Side-chain swaps in a nanobody against LSm8

The surface this nanobody covered on U6 snRNA-associated Sm-like protein LSm8 was made mostly of beta strands. It offered a stretch of backbone open to hydrogen bonding, a cluster of largely hydrophobic side chains, and a more polar patch around a neighbouring loop.

Target sequence: MSFIPVKEYLNSVVRVITIDGRTYQGVLTAIDNQTNLVLTSTEERTIQPAESDAENKLEPMGVFIIRGDLVLMCGLVDEEMDASIDWMKVKGGPIESTKHT

Starting nanobody: QVQLVESGGGMVQPGGSLRLSCAASGFTFDEAIMSWVRRAPGKGPEWVSTILQNSDTTLYADSVKGRFTISRDNAKNTLYLQMNSLKPEDTALYYCARQRHISRIEVGYDYWGQGTQVTVSS

Backbone model:
């Protein structure tokens, strides 16, 4: 159950996980009646599982569109905590492969 | 099969107006996010405008804000671009494009038409 409507996150930094498992972070600058999201200053975050030798990737995306029915999760970013994490070095947990909804 | 057919281009003097149309077929138009993209001579593609499935949400490149208006008629499967106060730098081949549902606005197209030429010169 959602505790805060996503519309209240307008003009704030959010993190969005899409149903294909990708993660995007940016400023929520528009949302429509169908919960389609427009993010600006968007960064895709690819965080590798602990067993992977591949590097994490933080890729700038600019203005980014996500159709609302493809959003798995949208949450407000704690910007102080987010800035304290070295996202290039963080690793995913061993059980994240089972995201089904 | 997806088809997008642009029309309404032409020659116009600076300060003039044109209205572009794009006839869409082969997909559920009212579920699609649609964009206009242009390519000036010798340049790469430039995003112009995007309209979400809900026609109240529109996005514009800074270079066209206040002069261009994107709209759609879902009953007619048609996308429009009203272009006012045209400038020589608006000269380009204009494409109607279908936007991927999770995408960067400037590059995330999966289908586009053949384009319609707009030429702004005195």
């Amino acid at each position: 159950m959602s505790f805060i409507p996503v519309k209240e996150y307008l003009n704030s930094v959010v993190r969005v996980i899409t149903i294909d498992g990708r993660t995007y972070q940016g400023v929520l600058t528009a949302i429509d009646n169908q919960t389609n999201l427009v993010l600006t200053s968007t960064e895709e975050r690819t965080i590798q599982p602990a067993e992977s030798d591949a590097e994490n990737k933080l890729e700038p995306m600019g203005v980014f569109i996500i159709r609302g029915d493809l959003v798995l999760m949208c949450g407000l970013v704690d910007e102080e905590m987010d800035a304290s994490i070295d996202w290039m070095k963080v690793k995913g947990g061993p059980i994240e492969s089972t995201k089904h909804t | 099969q997806v088809q997008l057919v642009e029309s309404g281009g032409g020659m116009v003097q600076p300060g003039g107006s044109l209205r572009l149309s794009c006839a869409a077929s082969g997909f559920t138009f009212d579920e699609a996010i649609m964009s206009w993209v242009r390519r000036a001579p010798g340049k790469g593609p430039e995003w112009v405008s995007t309209i979400l499935q809900n026609s109240d949400t529109t996005l514009y490149a800074d270079s066209v804000k206040g002069r261009f208006t994107i709209s759609r008629d879902n009953a007619k499967n048609t996308l429009y671009l009203q272009m006012n106060s045209l400038k020589p730098e608006d000269t380009a081949l204009y494409y109607c494009a279908r936007q991927r549902h999770i995408s960067r606005i400037e590059v995330g197209y999966d289908y586009w038409g053949q384009g319609t030429q707009v030429t702004v010169s005195s």

Numbering runs sequentially along each chain and follows no antibody scheme. In the starting design, the binder's CDR3 lay along the target from V63 to R67, while CDR2 sat over target D32, N36 and V38. All structures and binding outcomes here were predicted by computer, and none was measured. Each variant was built on the best design so far, called the reference, and compared with it.

1. The first swap was I102N in CDR3, where the isoleucine had nestled among target T18, Y24, F64, I66 and L70. Predicted binding was weaker, and the starting design remained the reference. The variant could not be placed reliably on the target, but a polar amide was probably a poor substitute for a hydrocarbon in such greasy surroundings.

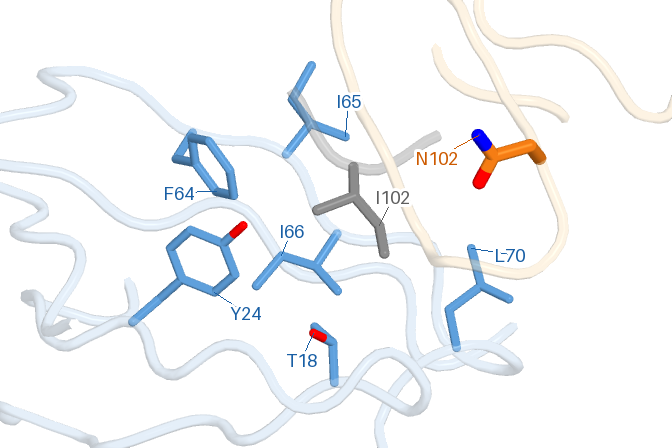
I102N laid onto the earlier design's pose, with the old side chain gray, the new one orange, and target residues including Y24, F64 and I66 blue. In every panel, a dashed line is a polar contact in that particular model; the text follows the consensus of the predictions, so the two can differ.

2. S103N changed a CDR3 serine whose backbone was hydrogen bonded to the backbone of target I65. The result was a predicted loss, with no dependable pose to inspect. Asparagine has the same backbone groups as serine, so that bond alone did not explain the result.

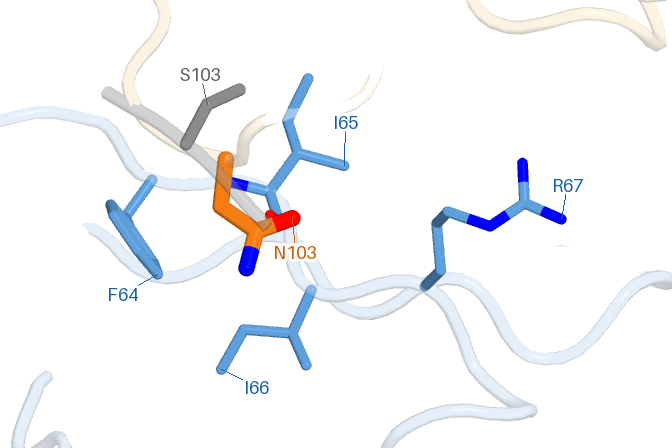
S103N beside target F64, I65, I66 and R67.

3. S103A removed only the hydroxyl from the serine paired with target I65. This too was expected to hurt, and the binding geometry was uncertain. Because alanine is smaller than serine, crowding was an unlikely cause. The hydroxyl may have helped hold the loop in shape.

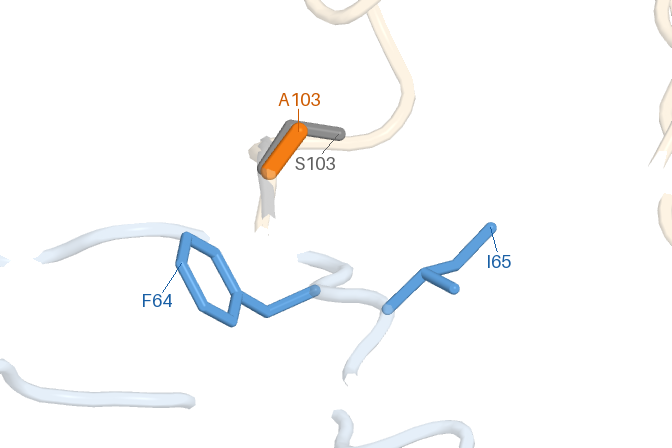
S103A with target F64 and I65.

4. L52V/S103L shortened a CDR2 leucine that rested against target D32 and I65, and enlarged the serine bonded to the target's I65 backbone. Predicted binding was much weaker. No trustworthy pose emerged, and the loss could not be divided between the swaps. Poorer packing in CDR2 and extra bulk in CDR3 were both plausible.

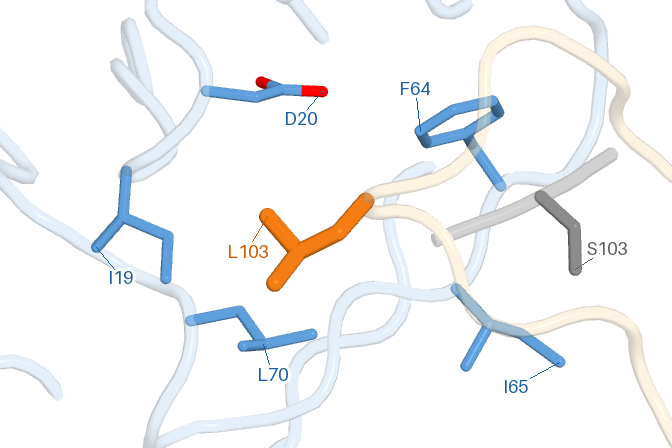
S103L laid onto the earlier design's pose, near target I19, D20, F64, I65 and L70.

5. H101Y replaced a CDR3 histidine that lay against target R67, holding it through a backbone-to-backbone hydrogen bond and a further hydrogen bond. Predicted binding was about the same, so the reference stood. Tyrosine kept the backbone bond and the packing, lost the additional bond, and reached target L70. The new hydrophobic contact may have roughly paid for the lost polar one.

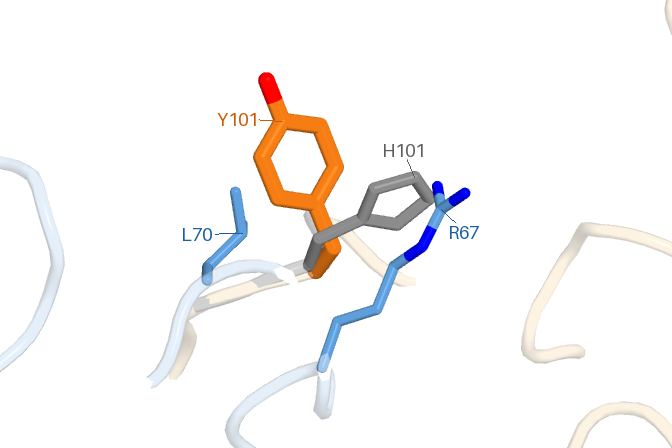
H101Y next to target R67 and L70.

6. E31G removed the side chain of a CDR1 glutamate that only grazed target R67. The prediction hardly moved, and the swap was not kept. Glycine stayed in similarly marginal contact. Although glutamate and arginine carry opposite charges, this pair seemed to contribute little.

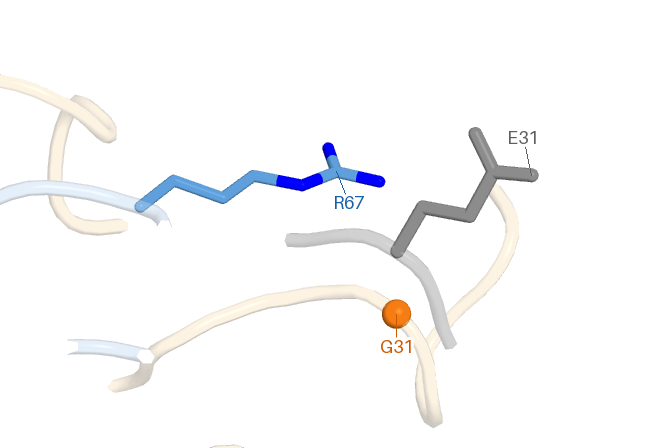
E31G with target R67.

7. L52Y put an aromatic ring in place of the leucine that touched target D32 and I65. It was predicted to weaken binding greatly. Without a reliable pose the cause remained a guess, but the space between CDR2 and the target may have been too tight for a large, rigid side chain.

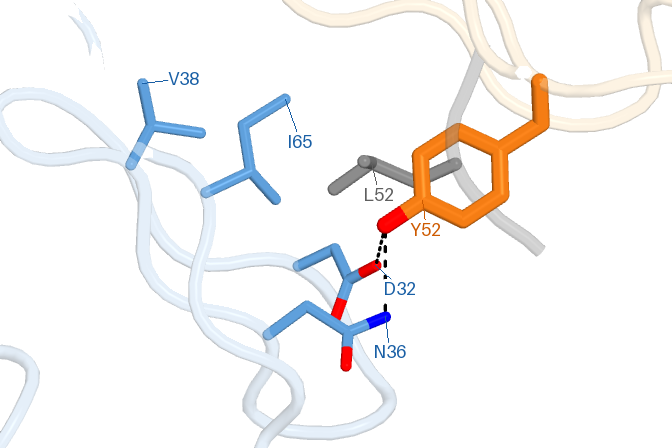
L52Y among target D32, N36, V38 and I65.

8. T57F enlarged a CDR2 threonine that just brushed target D32. Predicted binding was essentially unchanged, and threonine stayed. The phenylalanine did settle against target A30 and I31, which suggested that covering more surface at this spot was not enough in itself.

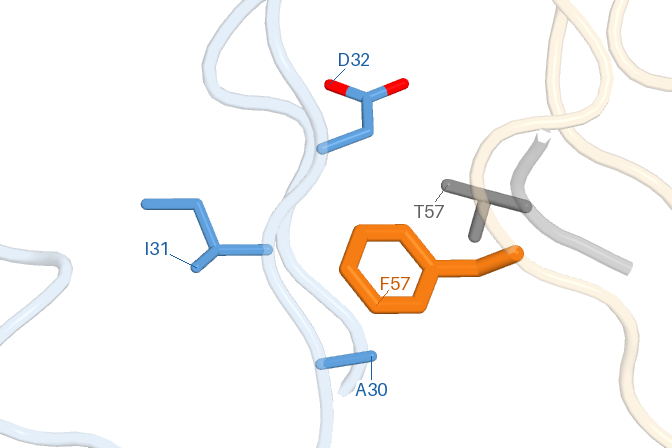
T57F near target A30, I31 and D32.

9. H101P returned to the histidine that leaned on target R67 and hydrogen bonded to it. This brought a large predicted gain, and the variant became the reference. Proline retained the backbone bond and packing with R67, gave up the other hydrogen bond, and added contact with target L70. Tyrosine had made the same contacts to no benefit, so the likelier explanation was conformational. Proline's ring restricts the backbone and may have preset CDR3 in the shape needed to pair with the target.

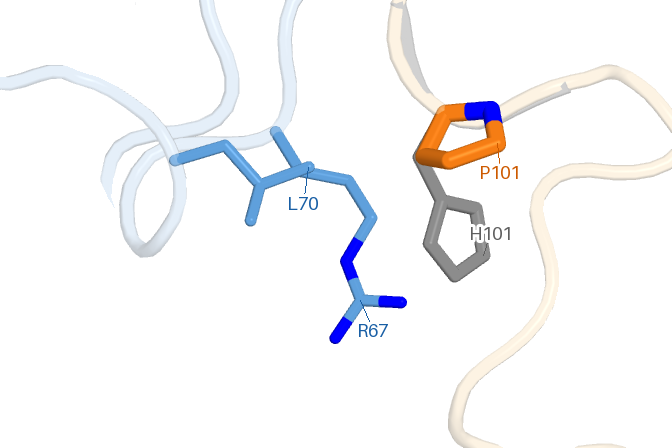
H101P beside target R67 and L70.

10. S103V, made with P101 now in place, put a branched side chain on the residue paired with the backbone of target I65. A large predicted loss followed, and the complex could not be modelled with confidence. Asparagine, alanine and valine had now each fared worse than serine, which suggested that this position needed both small size and a hydroxyl.

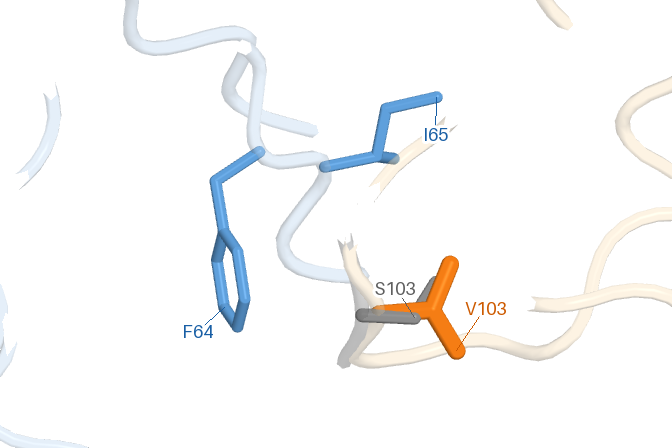
S103V with target F64 and I65.

11. P101M/I102T changed both the proline against target R67 and L70 and the isoleucine in the cluster around target Y24, F64 and I66. The pair was expected to hurt badly, and it gave no convincing pose. Methionine would have loosened the backbone, while threonine offered less hydrophobic surface, but their effects could not be separated.

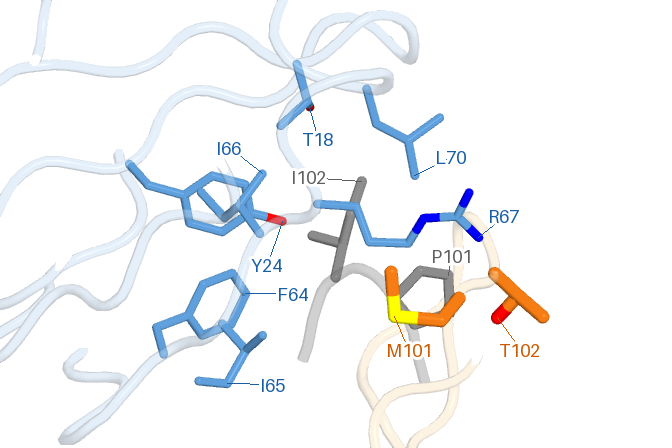
P101M/I102T laid onto the earlier design's pose, with target residues including Y24, F64, I66, R67 and L70.

12. P101L exchanged only the proline that contacted target R67 and L70. Predicted binding was far weaker, so proline stayed. Leucine's contacts could not be established. Since it is also hydrophobic, the result supported the idea that proline's value lay in its backbone constraint or compact shape.

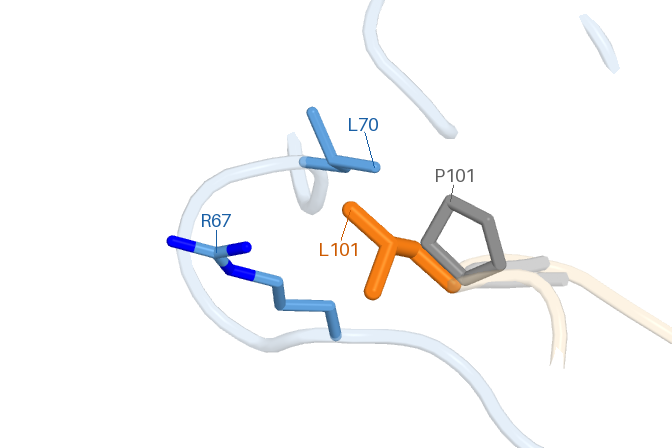
P101L near target R67 and L70.

13. D30S/T57V altered a CDR1 aspartate with no lasting target contact and the threonine that, in this reference, skimmed target A30, I31 and D32. The combination was predicted to strengthen binding, and both swaps were carried forward. Valine sat against target A30 and D32, while S30 still had no regular partner. Trading threonine's hydroxyl for a methyl may have improved the fit without the bulk of phenylalanine. Removing the charge at binder position 30 could also have mattered, and neither swap was tested alone.

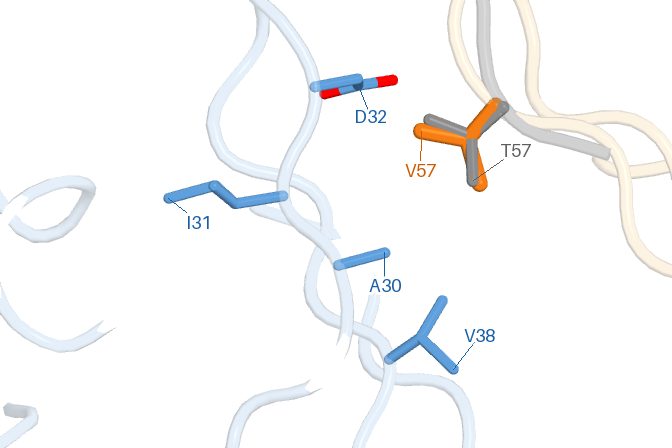
T57V with target A30, I31, D32 and V38.

14. V107D placed a negative charge at a CDR3 position that made no consistent contact with the target. It gave a predicted gain and became the new reference. The aspartate made no steady contact either, so the interface offered no direct explanation. An effect on loop shape or longer-range electrostatics was possible.

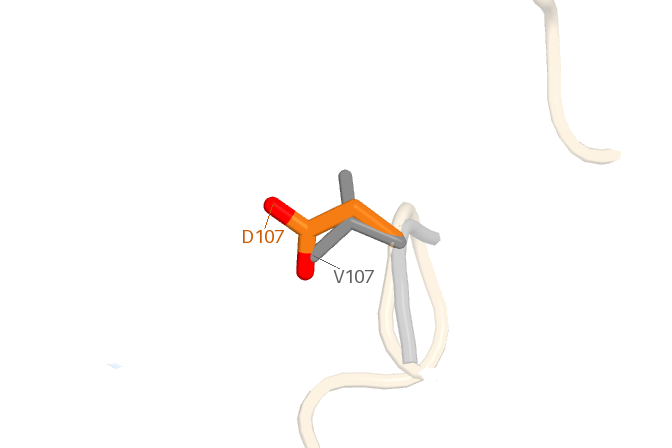
V107D, with no target residue close enough to be drawn.

15. L52N/Q53G changed adjacent CDR2 residues: the leucine, which now rested on target D32, and a glutamine hydrogen bonded to target N36. The predicted loss was large, and the reference was kept. N52 stayed against D32 and formed a hydrogen bond to it, but G53 lost hold of the target, and a bond between binder D56 and target N33 also disappeared. Glycine's flexibility may have unsettled the loop, though the loss of leucine could have contributed as well.

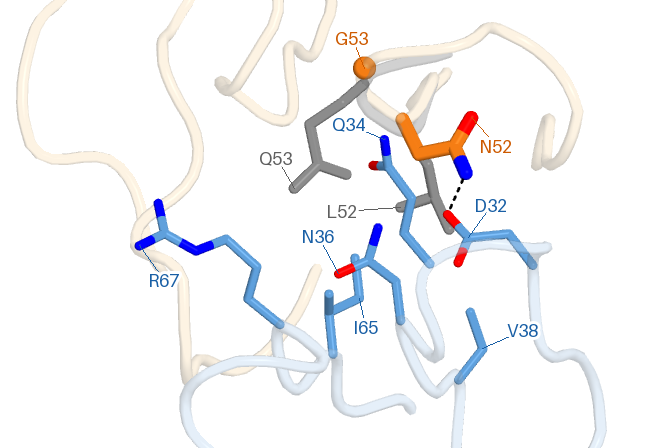
L52N/Q53G among target residues including D32, Q34, N36 and V38.

16. L52N/I102L combined the same swap of the leucine on target D32 with an isomer of the isoleucine that contacted target T18, Y24, F64, I66 and L70. Predicted binding was much weaker, and neither swap was retained. N52 again hydrogen bonded to D32, while L102 stayed in the hydrophobic cluster but no longer reached target L70. Either change could have been responsible. In both variants carrying N52, its new hydrogen bond was not enough to prevent a large predicted loss.

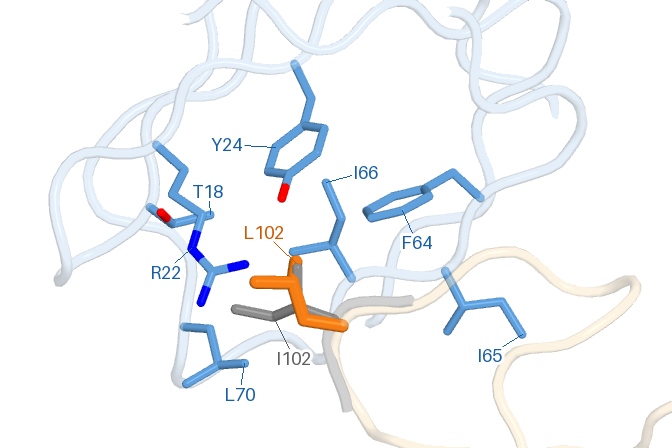
I102L surrounded by target residues including T18, Y24, F64, I66 and L70.

The best design overall was variant 14, which carried D30S/T57V/H101P/V107D. Its predicted binding was far stronger than that of the starting nanobody, and its interface was modelled with confidence.

Final sequence: QVQLVESGGGMVQPGGSLRLSCAASGFTFSEAIMSWVRRAPGKGPEWVSTILQNSDVTLYADSVKGRFTISRDNAKNTLYLQMNSLKPEDTALYYCARQRPISRIEDGYDYWGQGTQVTVSS

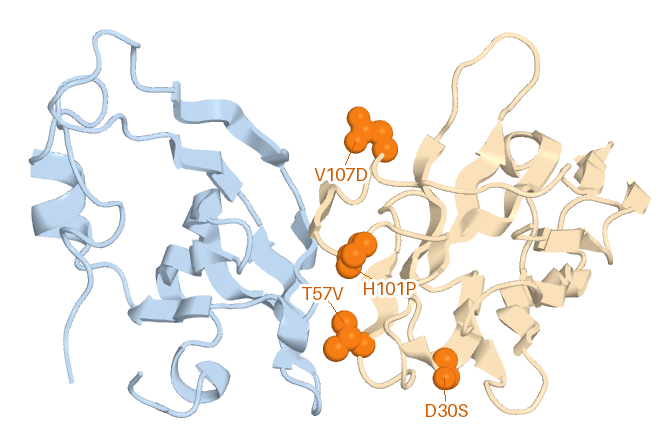
The whole final complex, with the target pale blue, the binder pale orange, and side chains that differ from the start as orange spheres.

Taken together, the predictions favored a CDR3 that paired with the target backbone, with binder P101, S103 and I105 bonding to target R67, I65 and V63, respectively. Proline at 101 gave the clearest single gain, probably by shaping the loop. Isoleucine was preferred at 102 for the target's hydrophobic cluster, and serine at 103 beat every replacement tried. Binder R104, lying against target M61 and F64, was never varied, nor was I105.

In CDR2, the predictions favored a medium-sized hydrophobic leucine at 52, alongside polar Q53, N54 and D56, which hydrogen bonded to target N36, Q34 and N33. Binder V57 and S30 were favored as a pair, and aspartate was preferred to valine at 107 despite having no steady target contact. The changes to avoid were replacing the binder's P101 or S103, making 102 polar, and putting a bulky ring at 52. Smaller or polar residues at 52, glycine at 53 and leucine at 102 also looked unfavorable, though only on the evidence of combined swaps.